# Editing a minibinder against a halobacterial DUF2237 protein

The target is a DUF2237 domain-containing protein from Halobacteria: MSEDPGASDRGGRSEPDERAESNERGDRNVYGTELQPCSTDPMTGFLRDGCCRRVESDRGRHEICAVMTEEFLEFSKAQGNDLVSPNPEFDFPGLEPGDRWCLCLGRWLEAEEAGCAPPVVLEATHEAVLRDVEPDLLREYEYEYEYEYEYEPDS

The starting design is a 65-residue minibinder: PSEQEKLLIEYERFLRDVREAPSWYNAQHALRLPHLAKRMRENGLTKDADRLIDRFWDIVEEKRR

A model of the two together, with the target as the first chain:
């Protein structure tokens, strides 16, 4: 049971707060599960809702959630795609290494061909990317968290 | 000038900037696109806003070619 609204209707037991339900039939990630948010700080996504959704009018296909690296940011800026300069008028703070961002798919592919592609957060990457990128290739760029399987906690 | 006239001037300047850019796609342009389109729709320029979006991507795809 989610909370925020305290739930409404506070006749209280009316409908639960089901934010996940609005997304369950729509956007799926490359694993076939519910598309997870990529980033809300910085706020990303073609719709600026934090998610790398497939949007029909988005011909840039900002469907791949990437973790910025210094190398990629420098490469991309050198190729004319400036992700570094702040643009406060449009609520863009400029990206730094470690930030997550829904990249234009063509720009990620360009970086991949050059050997500079940033890691990808697969649970936050839309399944539509698989129409253009082999799954095995995407796995090579999977962002690695510290937790590996079977890692034992301290003490 | 009216808000519509300001927006139409901004529309032409934006497309010129995109066309003259050295690269096929710049996130800085893509950041501006939805905001300009939204302001145009809010000011009765819905047809022009749709045209802006189409023309932007046509230019991008032509330059990528």

The site is mostly loops. Binder residues Ser23 to Gln28 meet the target's Gln79 to Asn87 stretch, along with His62, Cys104 and Arg107. Further along, the binder's second helix rests on the target's Phe90 and Phe92, while its third helix pairs acidic side chains with the target's Arg59.

Every structure and binding effect described here is a computed prediction, not a measurement. Each round makes one edit to the running best, initially the starting design.

## Round 1: glutamate in place of Ala27

This edit to the second helix is predicted to be advantageous. Alanine touches the target's Leu83 and hydrogen bonds through its backbone to Asn81. Glutamate keeps both interactions and adds a hydrogen bond to the target's His62, probably because its longer, polar side chain reaches a partner that a methyl group cannot. Glu27 joins the running best.

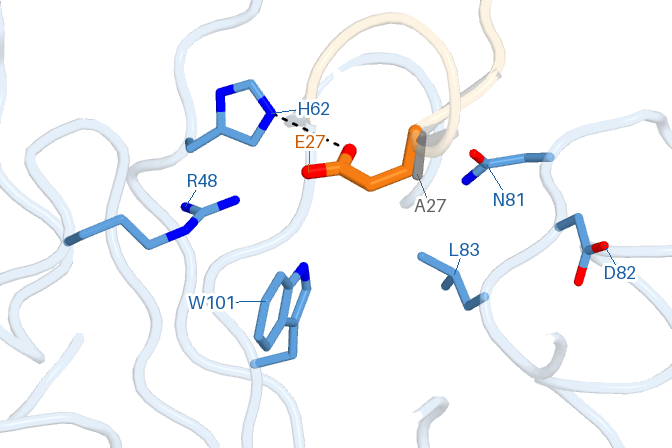
Glutamate in place of Ala27 near the target's His62, Asn81 and Leu83, with the old side chain gray, the new one orange and target residues blue. Only one of the repeated predictions is pictured each time, with dashes for its possible hydrogen bonds; the text counts only contacts that most of the models share.

## Round 2: valine in place of Pro34

Valine here is predicted to stabilize the complex greatly. Proline, in the second helix, has no lasting contact with the target, whereas valine packs against its Phe46. Hydrogen bonds also appear from binder Glu27 to target Trp101, and from binder Asp54 and Trp57 to target Arg59 and Ser57, respectively. The gain may combine nonpolar packing with a more regular helix, since proline lacks the amide hydrogen that helices use. Val34 is carried forward.

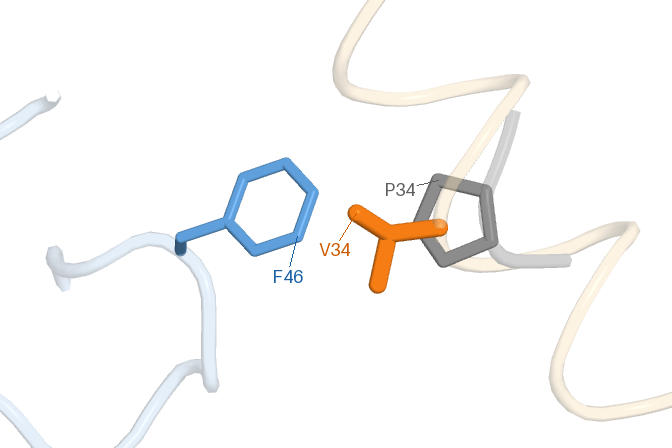
Valine in place of Pro34, beside the target's Phe46.

## Round 3: tyrosine in place of Ser23

This loop edit is expected to hurt. Serine hydrogen bonds to the target's Arg107 and Gly80 backbone; tyrosine only leans on Gly80. Binder Asn26 also loses its bond to the target's Asp82 backbone, suggesting that the bulky ring disturbs the loop's fit. Serine stays.

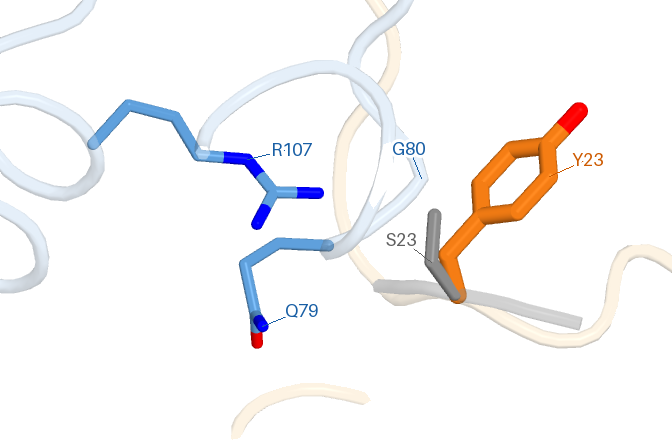
Tyrosine in place of Ser23, with the target's Gln79, Gly80 and Arg107.

## Round 4: alanine in place of Arg64

The edit is predicted to be tolerated, without a gain. Arginine, near the end of the third helix, only grazes the target's Gly106, so alanine gives up little. Binder Trp24 loses its packing on target Cys104 at no evident cost. The running best is unchanged.

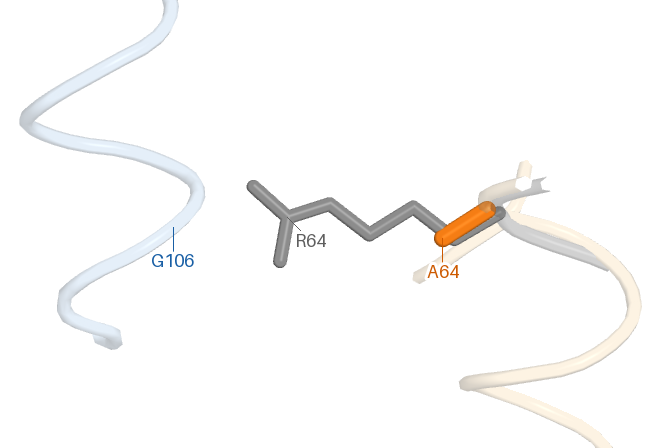
Alanine in place of Arg64, near the target's Gly106.

## Round 5: isoleucine in place of Leu31

Predicted binding stays about level. From the second helix, leucine touches the target's Phe90 and Phe92, while isoleucine retains only Phe92. This aromatic patch seems to accept either nonpolar shape. Leucine is kept.

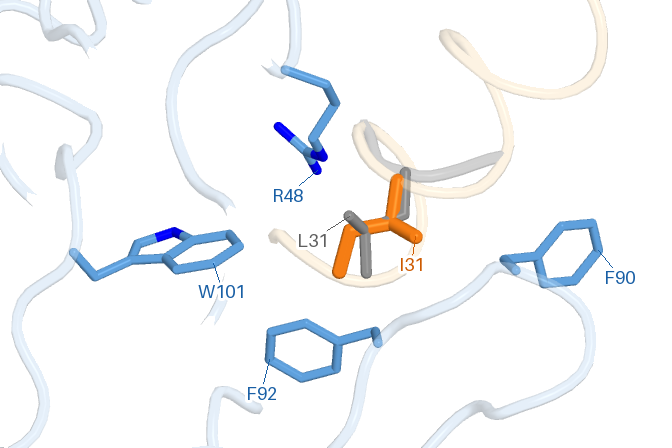
Isoleucine in place of Leu31, among the target's Phe90, Phe92 and Trp101.

## Round 6: lysine in place of Glu61

Reversing this charge is predicted to be severely damaging. Glutamate, on the third helix, forms a salt bridge with the target's Arg59. With lysine, the binder cannot be placed reliably, so its contacts are unknown. Repulsion between lysine and arginine is a plausible cause, and the edit is dropped.

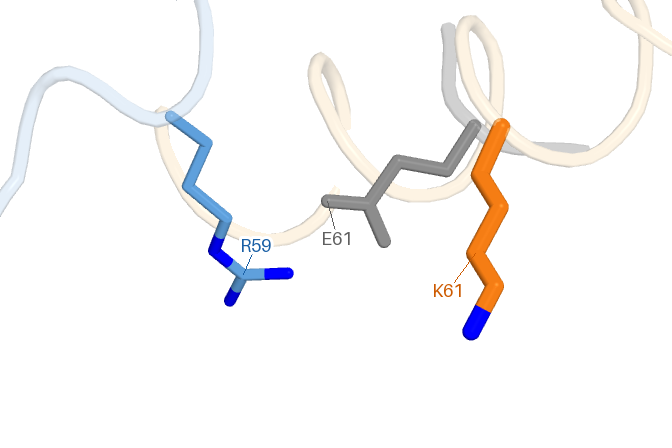
Lysine in place of Glu61, with the target's Arg59.

## Round 7: alanine in place of Glu61

Alanine, by contrast, is predicted to be tolerated. It gives up the salt bridge to the target's Arg59 and makes no stable contact of its own. The bridge thus looks dispensable, perhaps because binder Asp58 also pairs with that arginine. Removing a charge and reversing it test different things. With no gain, Glu61 remains.

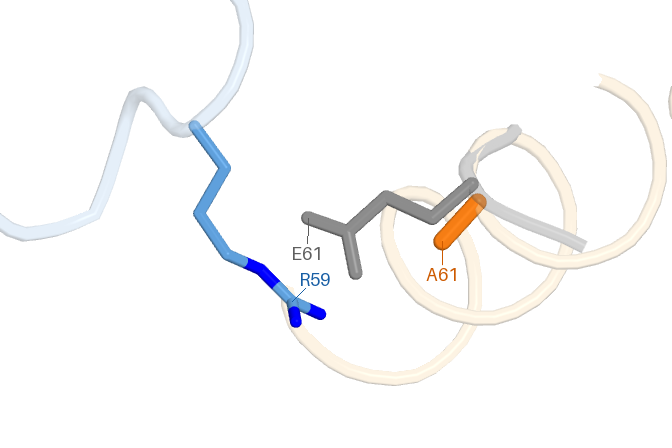
Alanine in place of Glu61, with the target's Arg59.

## Round 8: tyrosine in place of Trp57

This aromatic swap on the third helix is predicted to destabilize the complex sharply. Both rings pack along the target's Asp58, Arg59 and Gly60, but tryptophan's hydrogen bond to the target's Ser57 backbone gives way to one with Asp58. The larger indole may fit this loop better, though such similar contacts hardly explain so large a loss. Tryptophan stays.

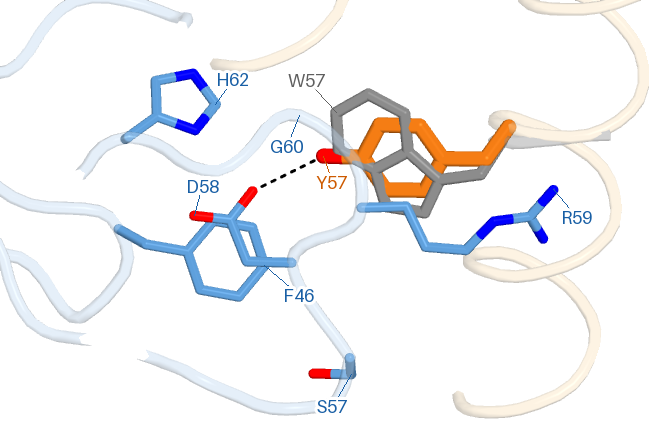
Tyrosine in place of Trp57, alongside the target's Ser57, Asp58, Arg59 and Gly60.

## Round 9: leucine in place of Phe14

Leucine in the first helix is expected to help, although neither side chain makes steady contact with the target. Elsewhere, binder Val34 gains packing on target Arg48, and binder Ser23 loses packing on target Gly80. The effect is presumably indirect, perhaps through how the binder's helices settle together. Leu14 enters the running best.

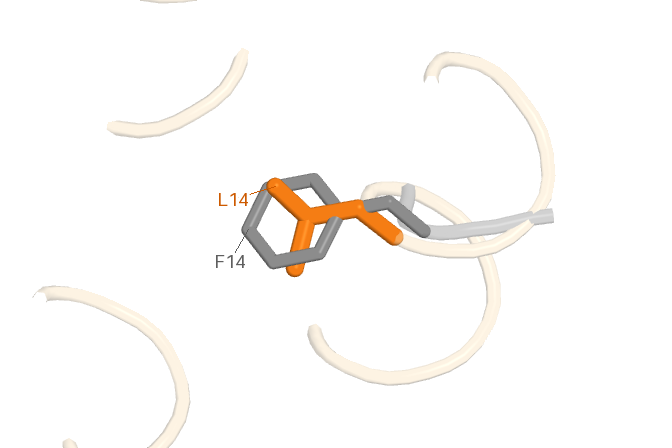
Leucine in place of Phe14, with no target residue close enough to be drawn.

## Round 10: alanine in place of Arg64, with Leu14 present

Again the predicted effect is neutral. The glancing contact with the target's Gly106 goes, as do binder Trp24's interactions with target Glu110 and binder Glu61's packing on target Arg59. Some modelled contacts can evidently change without shifting the outcome. The edit is not retained.

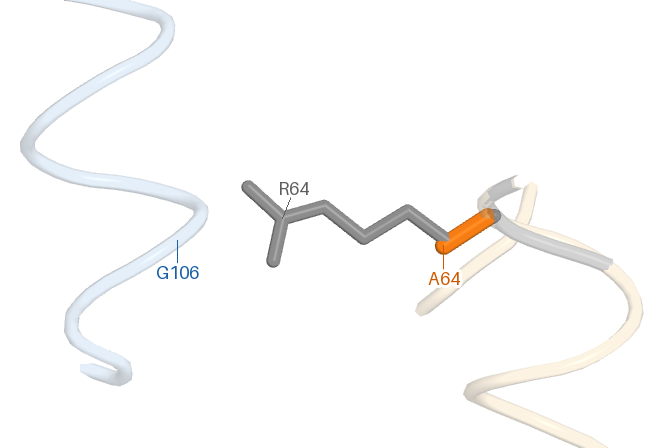
Alanine in place of Arg64 in the Leu14 design, near the target's Gly106.

## Round 11: proline in place of Glu27

Proline is predicted to be highly damaging. Glutamate hydrogen bonds to the target's His62 and Trp101 and, through its backbone, to Asn81; the variant yields no trustworthy binding arrangement. Even the original alanine made that backbone bond, so proline's rigid ring and missing amide hydrogen may matter beyond the lost carboxylate. Glu27 stays.

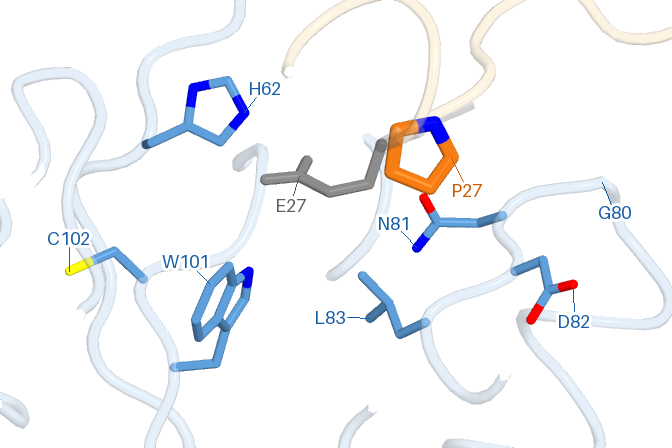
Proline in place of Glu27, with the target's His62, Asn81, Leu83 and Trp101.

## Round 12: isoleucine in place of Val34

The larger side chain is predicted to be tolerated. Like valine, it packs on the target's Phe46 and Arg48, although binder Leu31 loses touch with target Phe90. There appears to be room for an extra carbon but no reward for it, so valine is kept.

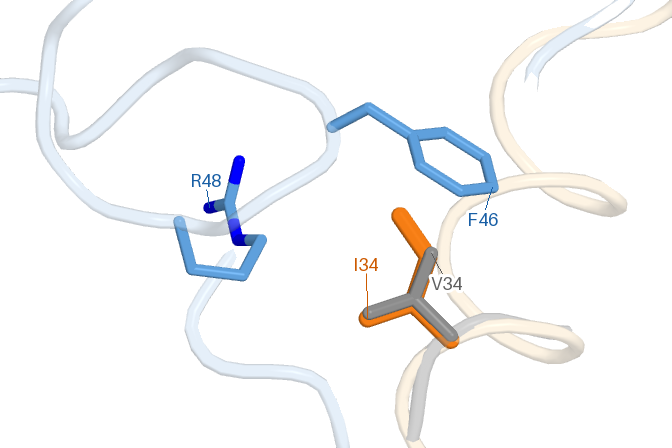
Isoleucine in place of Val34, beside the target's Phe46 and Arg48.

## Round 13: glutamine in place of Val34

Glutamine is expected to hurt badly. It still touches the target's Phe46 but loses Arg48. Binder Ile53 and Trp57 also lose their interactions with target Ser57, and binder Ser23 trades its hydrogen bond to target Gly80 for packing. A polar amide probably suits this spot less than a branched hydrocarbon does. The edit is discarded.

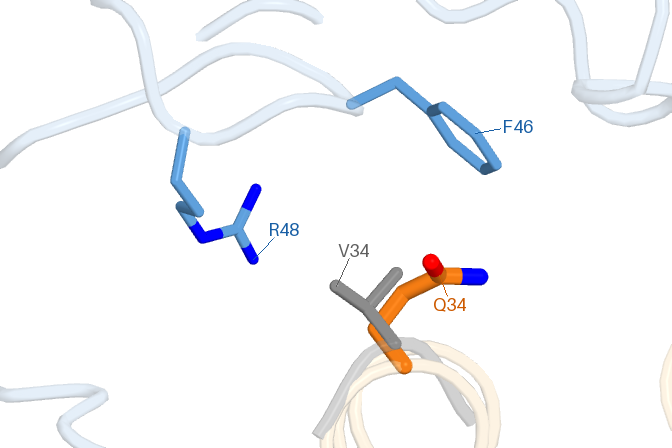
Glutamine in place of Val34, beside the target's Phe46 and Arg48.

## Round 14: leucine in place of Arg32

Little changes in predicted binding. Both side chains pack from the second helix onto the target's Phe90, suggesting that arginine's charge is unnecessary here. Nearby, binder Gln28 exchanges a hydrogen bond to target Asn87 for packing on Phe92, and binder Tyr25 gains packing on target Arg107. Arg32 remains.

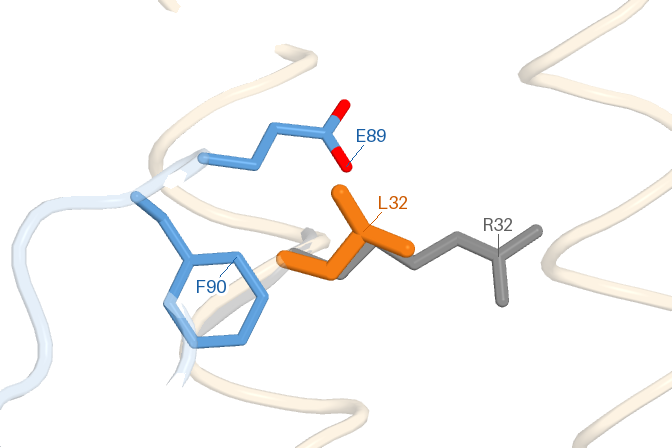
Leucine in place of Arg32, near the target's Glu89 and Phe90.

## Round 15: alanine in place of Ser23

This edit is predicted to be tolerated. Alanine packs on the target's Gly80 and gives up serine's hydrogen bonds to Gly80 and Arg107. Those bonds therefore seem optional, which points to size as tyrosine's problem in round 3. The running best keeps serine.

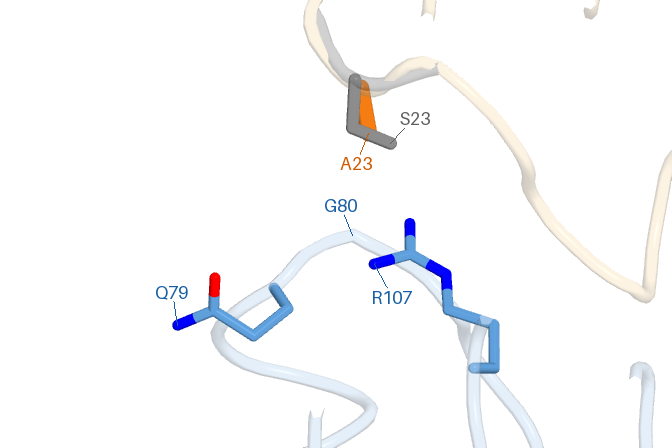
Alanine in place of Ser23, with the target's Gln79, Gly80 and Arg107.

## Round 16: lysine in place of Tyr25

Lysine in this loop position is predicted to destabilize the complex severely. Tyrosine packs on the target's Asn81 and Cys104 and hydrogen bonds to His62 and, through its backbone, to Arg107. The variant has no dependable modelled position. A flexible, positive chain probably cannot replace the ring, particularly near an arginine. Tyr25 is retained.

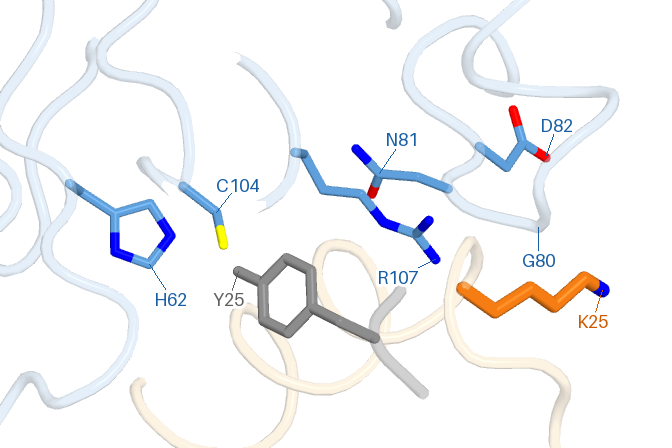
Lysine in place of Tyr25, laid onto the running best's pose, with the target's His62, Asn81, Cys104 and Arg107.

## Round 17: glycine in place of Ser23

Glycine is predicted to be damaging. It loses serine's hydrogen bonds and merely brushes the target's Gln79. Binder Asn26 gains contact with target Gly80, but binder Trp24, Leu31 and Val34 lose packing on target Glu110, Trp101 and Arg48, respectively. Since alanine is tolerated, added loop flexibility or the missing side chain is a likelier cause than the lost bonds. Serine stays.

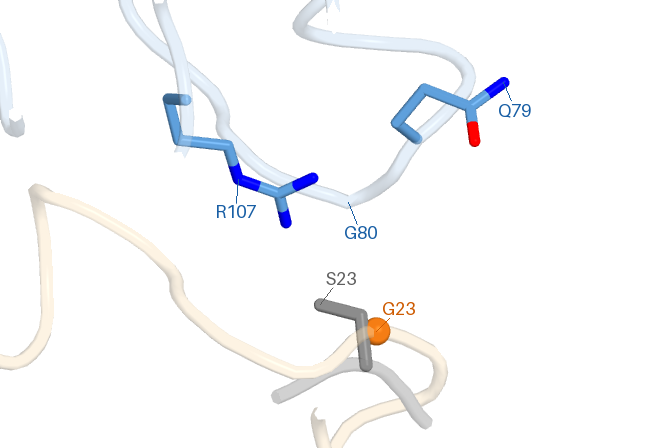
Glycine in place of Ser23, with the target's Gln79, Gly80 and Arg107.

## The final design

The best design overall carries Leu14, Glu27 and Val34: PSEQEKLLIEYERLLRDVREAPSWYNEQHALRLVHLAKRMRENGLTKDADRLIDRFWDIVEEKRR

It is predicted to bind far better than the start, with a confidently modelled interface.

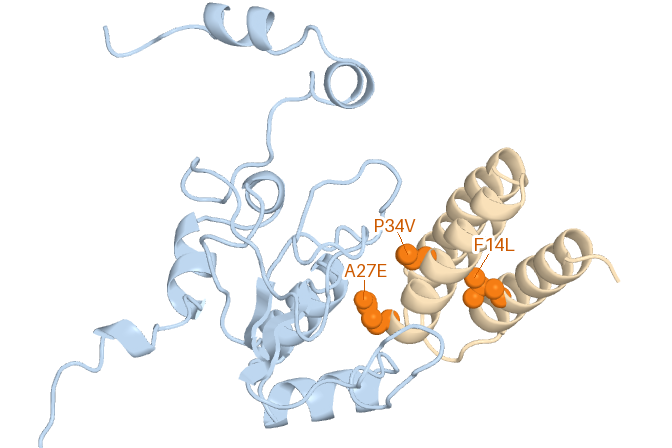
The final complex, with the target pale blue, the binder pale orange and the side chains that differ from the start as orange spheres.

## What this target wants from a binder

The predictions favor tyrosine at binder position 25 and glutamate at 27, both bonding to the target's His62, and tryptophan at 57 against the target's Ser57 to Gly60 loop. Position 34 does best with valine or isoleucine against the target's Phe46 and Arg48. Binder Trp24, Asn26, Gln28, His35 and Asp58 also line the interface, but their individual importance is untested.

Position 23 favors something small, serine or alanine. The target's Phe90 and Phe92 patch accepts leucine or isoleucine at binder position 31 and arginine or leucine at 32, while alanine is tolerated at 61 and 64. Away from the interface, leucine is favored over phenylalanine at 14.

The predictions argue against lysine at 25 or 61, proline at 27 or 34, glutamine at 34, tyrosine at 57, and either tyrosine or glycine at 23.